A histidine near the N-terminus of the bacterial addiction module antidote protein marks the site studied here, offering a polar ring beside a largely hydrophobic helical surface. The binder is a nanobody.

Target sequence: MNSGTSRPHDEAVVEMLKADPEFANEYLAVALEQADQPGGQQALLAALRHIAEAQGMSAVAERAGMPRESLYRALSPRGNPTLKTWLAVLNATGLHLSVVRPH

Starting nanobody: QVQLVESGGGLVQPGGSLRLSCVDSRSILGTYINNWYRQAPGKERELVAALLQGGASGYADSVKGRFTISRDNAKNTVYLQMRDLKPEDTAVYYCNLEAPFRDTDFPWGQGTQVTVSS

Modelled complex:
Amino acid sequence: MNSGTSRPHDEAVVEMLKADPEFANEYLAVALEQADQPGGQQALLAALRHIAEAQGMSAVAERAGMPRESLYRALSPRGNPTLKTWLAVLNATGLHLSVVRPH
Amino acid sequence: QVQLVESGGGLVQPGGSLRLSCVDSRSILGTYINNWYRQAPGKERELVAALLQGGASGYADSVKGRFTISRDNAKNTVYLQMRDLKPEDTAVYYCNLEAPFRDTDFPWGQGTQVTVSS
């Protein structure tokens, strides 16, 4: 059973994330802004997964202090990582949260 | 439903320029990622440029530095400015919308043909 039909698209997005830190920052920021919408948590996990893929899943997992398989599961579409885990992954990708006020 | 109409393609010589347009009849471009794709004969459709809701843009390596994506919300139009065109840029170009990380089922338009040859 074929489970993935848009792999070339995802690969292109990962390459864009690799090439441009400002694109990557906005990519995650948009997912965060929409996190409370229907499907928003899944979108947020996918955004961080693509950023981790852009940096290398094994390298990110090592920096986050977890097995690669645990990182993959935590960022999967059905993942529900703890806040501690989510922050560890964010830090391992070189990103930090900040707070901005909407208008 | 969402209807996106591509235009601005044509026949150009290598080194030439074209600007493609994609008009959105429902005025929802600012809500989604705005993407340009291309499909050359015998190849899979590939993403060449992406414009995020806040204005950040990304490009495939093969077009970086030569293509620029932009949006005019007042005209409900996203553009792909192509410069220094090469024969390998020959393809049908499509625009489409993408919800971040969710399944999005926006119908594809007919596309606009770009042919780069001497």

All structures, and all verdicts on whether a mutation helps, harms or spares binding, come from computation rather than measurement. At the start, binder Y37 and E98 hydrogen-bond to the histidine, target H9. The nanobody's CDR2 loop lies against target F23, E26 and Y27, while CDR3 reaches the helical surface around target A31, A43 and A47.

## Design 1: G55P

Binder G55, whose backbone hydrogen-bonds to target E26, becomes proline. The mutation is predicted to weaken binding and is dropped. No reliable pose emerges, but proline lacks an amide hydrogen and restricts the backbone, either of which could disturb this bond.

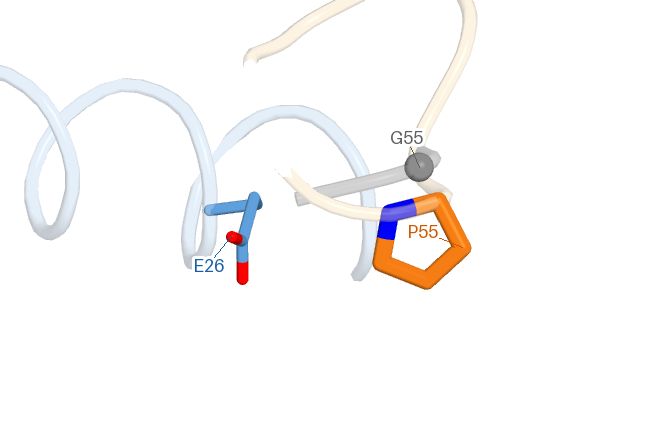
G55P beside target E26, with the old side chain gray, the new one orange and target residues blue. In every panel, a dashed line is a polar contact in that particular model; some don't hold up in repeat predictions, and the text doesn't count them.

## Design 2: L52Y/F101G/R102Y

Binder L52 rests on target F23, E26 and Y27; F101 covers target Y27, A31, A43, A46 and A47; and R102 meets target P38 and G39. With all three replaced, the design scores far below the start and is discarded. It cannot be placed confidently, and no single mutation can be blamed.

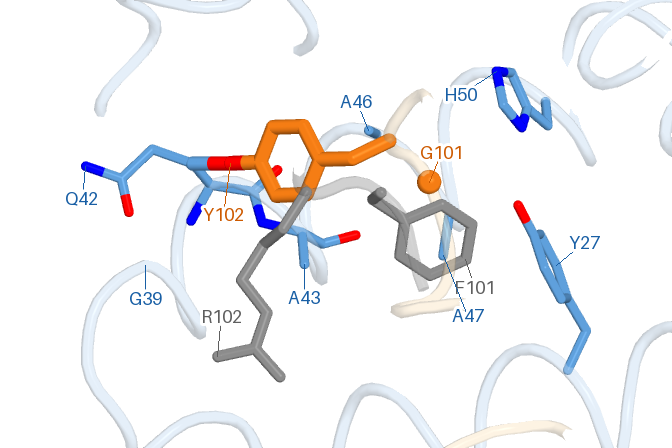
F101G and R102Y with target residues including Y27, G39, A43 and A47.

## Design 3: F101T

Threonine replaces binder F101, removing the ring from target Y27 and the neighboring alanines. This is predicted to strengthen binding and is carried forward. T101 touches target G39, binder P100 gains target Q34, and binder R102 forms a salt bridge with target D10. The smaller residue may let CDR3 settle more favorably.

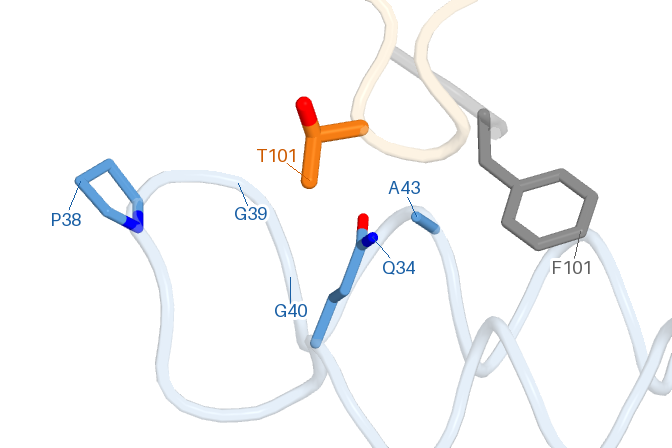
F101T near target Q34, G39 and A43, with the old binder laid onto the new pose.

## Design 4: G55D/E98N

Two hydrogen-bonding binder residues change: G55, paired with target E26, and E98, paired with target H9. The result falls far below the best design so far, without a dependable pose, and is rejected. Aspartate might repel target E26, though its effect is not isolated.

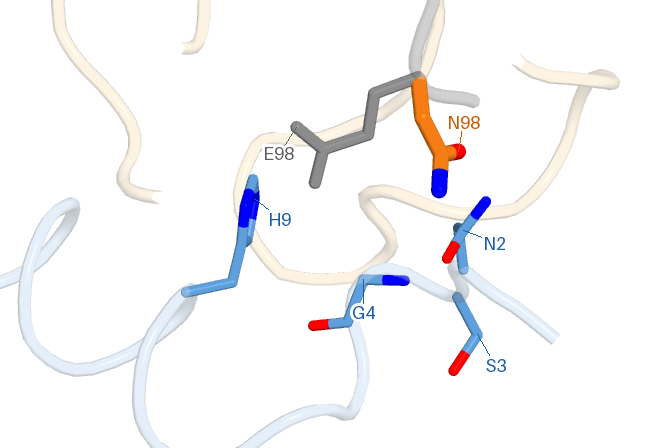
E98N near target G4 and H9, with the variant laid onto the earlier pose.

## Design 5: L52H/G54A/G58D

In CDR2, L52 contacts target F23, E26 and Y27, the G54 backbone bonds to target E26, and G58 grazes target M16 and F23. Predicted binding weakens sharply, so none of the mutations is kept. The pose is uncertain; polar side chains at 52 and 58 may suit this hydrophobic surface poorly.

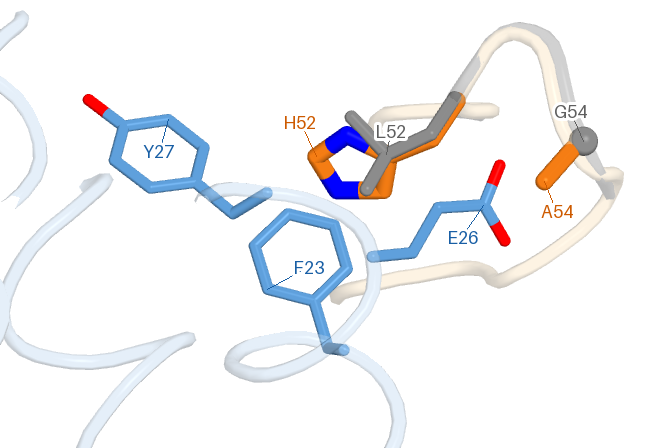
L52H and G54A near target F23, E26 and Y27, with the variant laid onto the earlier pose.

## Design 6: Q53P/P100M

Binder Q53 and P100 both touch target V30, and P100 also meets target Q34. The double mutant scores above the best design so far, and both mutations join F101T. P53 stays on target V30, M100 spreads over target Y27, V30 and A31, and binder A50 gains target M16. Flexible methionine plausibly fits this nonpolar patch while proline steadies CDR2, but their contributions cannot be separated.

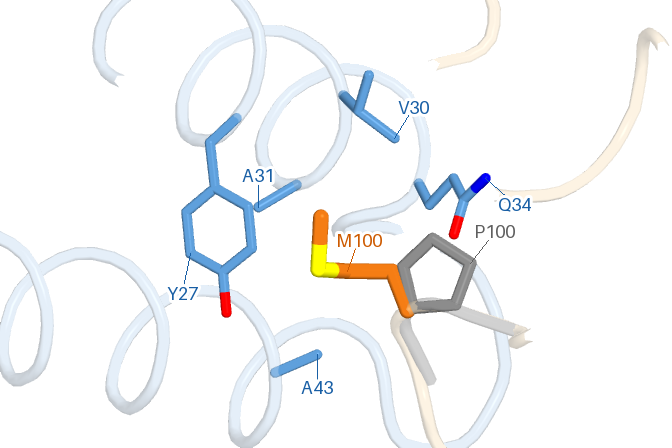
P100M among target Y27, V30, A31, Q34 and A43.

## Design 7: E98S/R102G

Binder E98 hydrogen-bonds to target H9, while R102 now engages target G4, T5 and D10. Shortening both is predicted to weaken binding greatly, and the pair is dropped. S98 finds no stable partner, G102 only brushes target H9, and binder A50 and T101 lose target M16 and G39, respectively. Releasing two polar anchors without compensation probably accounts for the loss.

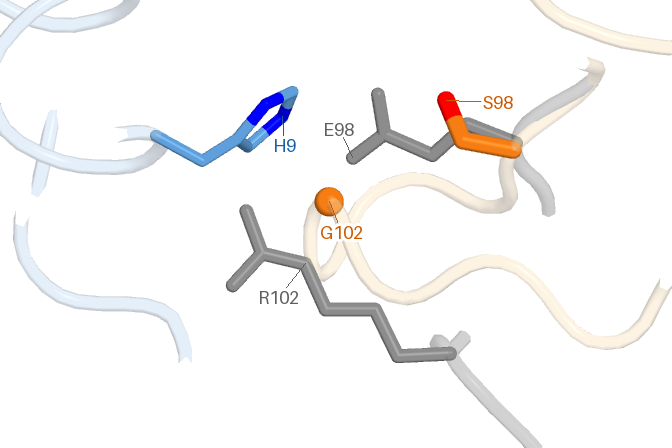
E98S and R102G near target H9, with the old binder laid onto the new pose.

## Design 8: P53Q/A56G/R102G

Binder P53 lies on target V30, A56 on target F23 and E26, and R102 on target G4, T5 and D10. This combination scores below design 6 and is set aside. Q53 retains the contact with target V30 and G56 the backbone bond to target E26, but the alanine's packing and the arginine's contacts vanish, and binder A50 leaves target F23. Any of these losses could contribute.

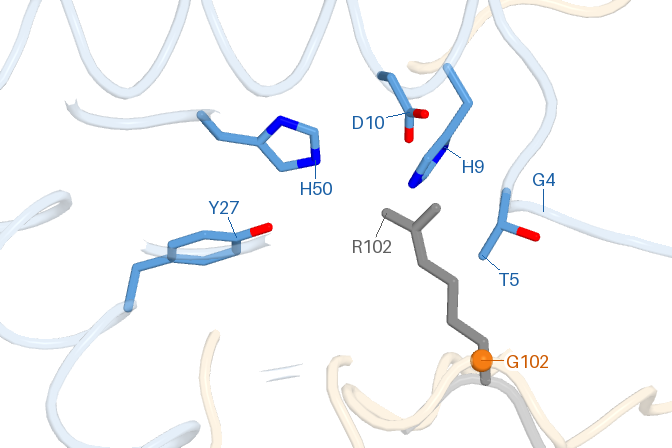
R102G with target residues including G4, T5 and D10.

## Design 9: G54N/R102G

Removal of the same arginine now accompanies a mutation of binder G54, whose backbone bonds to target E26. Binding is predicted to weaken, leaving design 6 in place. N54 hydrogen-bonds to target E26 and touches target V30, but the pose shifts. Binder L52 and T101 gain contacts, apparently too little to offset the missing arginine and the lost packing of binder Y37 on target H9 and binder A50 on target M16 and F23.

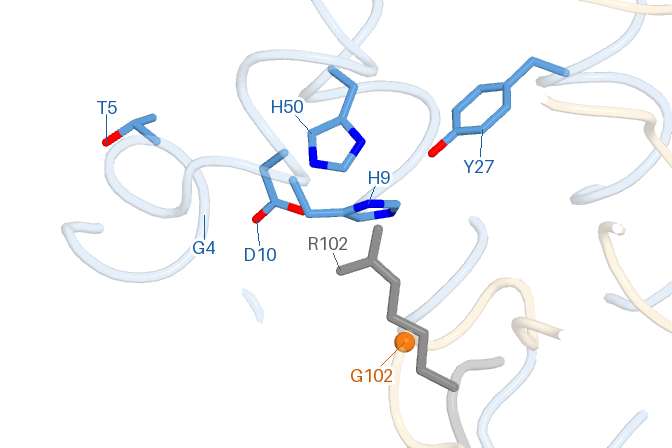
R102G shown with target G4, T5, H9 and D10.

## Design 10: E98S

Binder E98, a hydrogen-bond partner of target H9, becomes serine on its own. The mutant scores below the best design so far and is not retained. S98 makes no lasting contact, and binder R102 loses target G4. In this setting serine seems too short to reach the histidine.

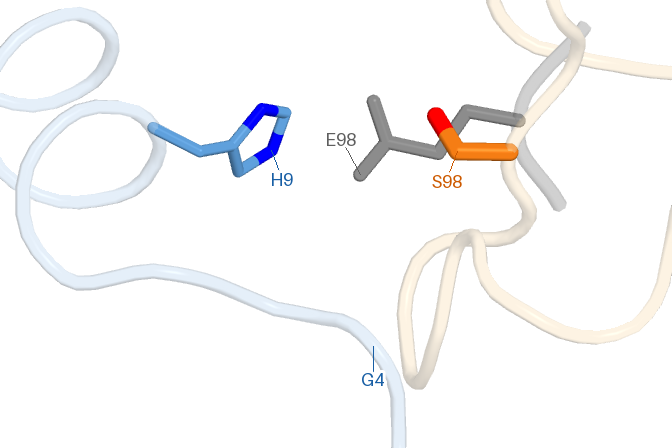
E98S beside target G4 and H9.

## Design 11: G54N/E98S/R102G

These mutations alter the binder's links to target E26 (G54), H9 (E98) and G4, T5 and D10 (R102). Together they are predicted to strengthen binding, and all three are carried forward. N54 bonds to target E26 and rests on target V30, and S98 now hydrogen-bonds to target H9. Binder L52, M100 and T101 gain target V30, A47 and Q42, respectively. Meanwhile, binder G102 has no steady partner, A50 loses its packing, and G55 its bond to target E26.

Every subset tried, in designs 7, 9 and 10, scores below the same parent, so the benefit belongs to the combination. Perhaps shortening both CDR3 residues lets the nanobody sit closer to the helices, provided N54 supports it there.

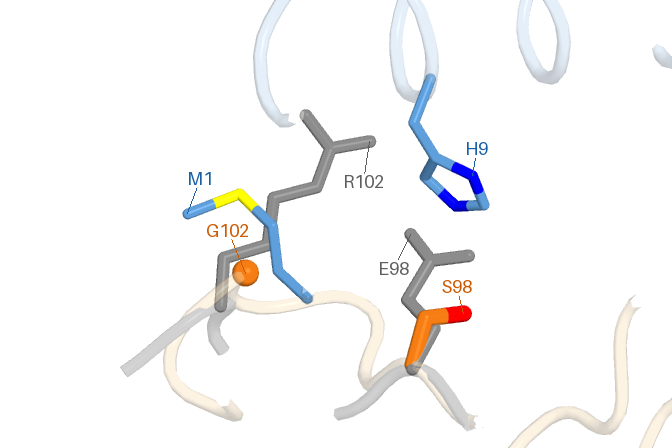
E98S and R102G near target M1 and H9, with the old binder laid onto the new pose.

## Design 12: P53T/M100I

Binder P53 touches target V30, and M100 spans target Y27, V30, A31, A43 and A47. Predicted binding is essentially unchanged, and design 11 stays. T53 only skims target V30, I100 trades that residue for target A46, and framework E44 and R45 pick up target T5, S6 and R7. The patch appears to accept either hydrophobic side chain at 100.

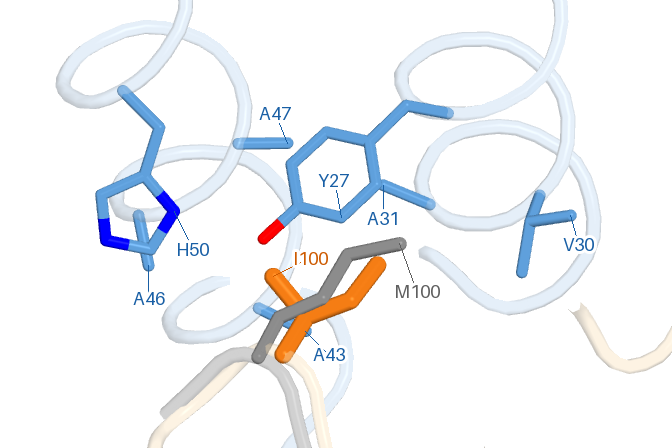
M100I among target Y27, V30, A31, A43, A46 and A47.

## Design 13: P53N/N54W

Both binder residues lie against target V30, and N54 also bonds to target E26. Their replacement scores far below the best design so far and is rejected. N53 grazes target V30 and Q34, W54 lies on target V30 and E33 without the hydrogen bond, and binder M100 loses target A47. Added bulk seems a poor substitute for the polar bond and the proline's fit.

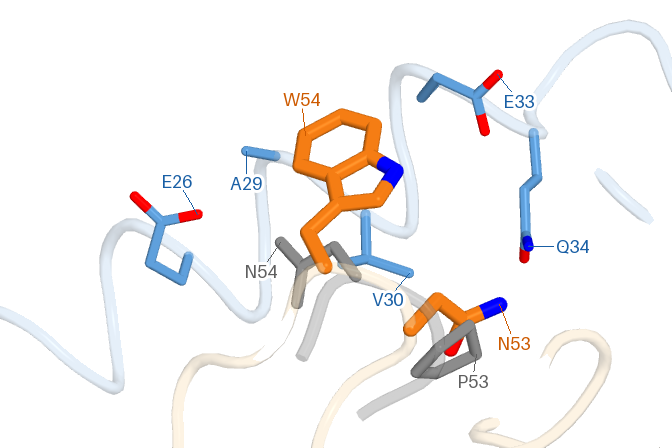
P53N and N54W near target E26, V30, E33 and Q34.

## Design 14: L52I/G102A

Binder L52 contacts target F23, E26, Y27 and V30, whereas G102 has no consistent partner. The pair is predicted to weaken binding severely and is dropped. I52 touches the same residues and A102 remains free, so the contacts do not explain the result. Leucine's shape or glycine's backbone freedom may matter.

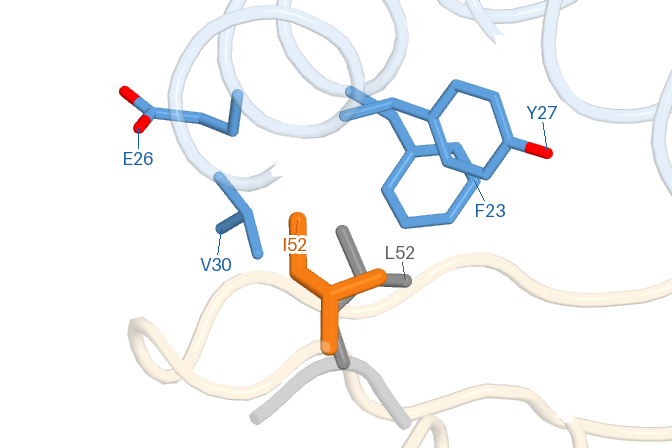
L52I against target F23, E26, Y27 and V30.

## Design 15: L52Y

Only binder L52 changes, in its seat among target F23, E26, Y27 and V30. Tyrosine scores far below leucine, which is retained. No trustworthy pose is found; the ring is probably too large for this space, which may also have contributed in design 2.

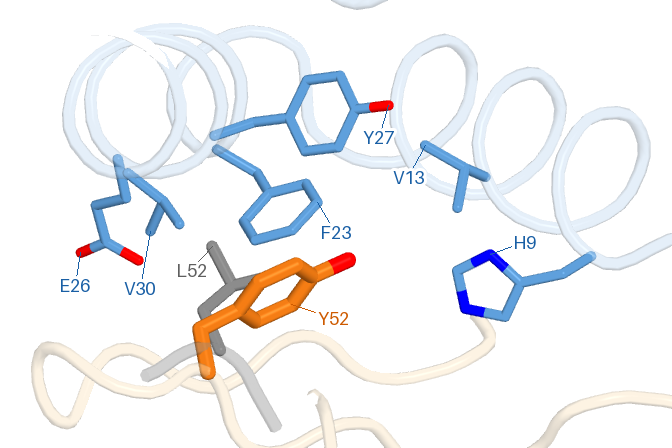
L52Y with target residues including F23, E26, Y27 and V30.

## Design 16: G58E/Y59K/S98D

Binder G58 and Y59 lightly touch target M16, G58 also skims target F23, and S98 bonds to target H9. A large weakening of binding is predicted, and the mutations are discarded. D98 keeps the hydrogen bond and K59 remains peripheral, but E58 presses on target M16, F23 and D20. The pose shifts, and binder M100 loses target V30 and A47. Repulsion between binder E58 and target D20 is a plausible cause, though not an isolated one.

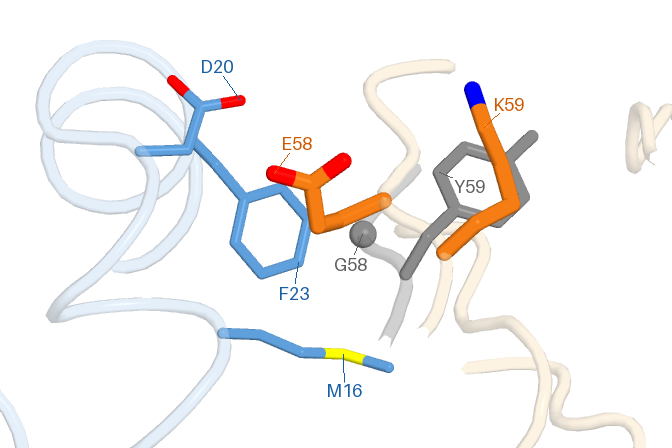
G58E and Y59K near target M16, D20 and F23.

## What the predictions favor

Design 11 is the best overall and scores far above the start, carrying Q53P/G54N/E98S/P100M/F101T/R102G with a confidently predicted interface.

Final nanobody: QVQLVESGGGLVQPGGSLRLSCVDSRSILGTYINNWYRQAPGKERELVAALLPNGASGYADSVKGRFTISRDNAKNTVYLQMRDLKPEDTAVYYCNLSAMTGDTDFPWGQGTQVTVSS

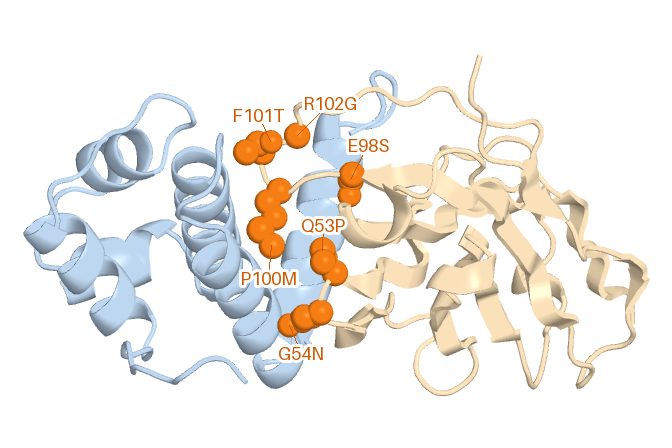
The final complex, with the target pale blue, the binder pale orange and side chains that differ from the start as orange spheres.

The predictions favor well-fitted aliphatic side chains on the target's hydrophobic helices: leucine at binder position 52 against target F23, Y27 and V30, and methionine, or probably isoleucine, at 100 over target Y27 and the alanines. Binder P53 adds packing on target V30, framework L47 covers target H9, A12 and M16, and threonine is preferred to phenylalanine at 101.

Hydrogen bonds flank this core, from binder Y37 and S98 to target H9 and from binder N54 to target E26. N54, S98 and G102 are favored only as a set. The predictions argue against tyrosine at binder position 52 and proline at 55 and, less certainly because other mutations accompany them, against isoleucine or histidine at 52, tryptophan at 54, and acidic residues at 55 or 58, near target E26 and D20.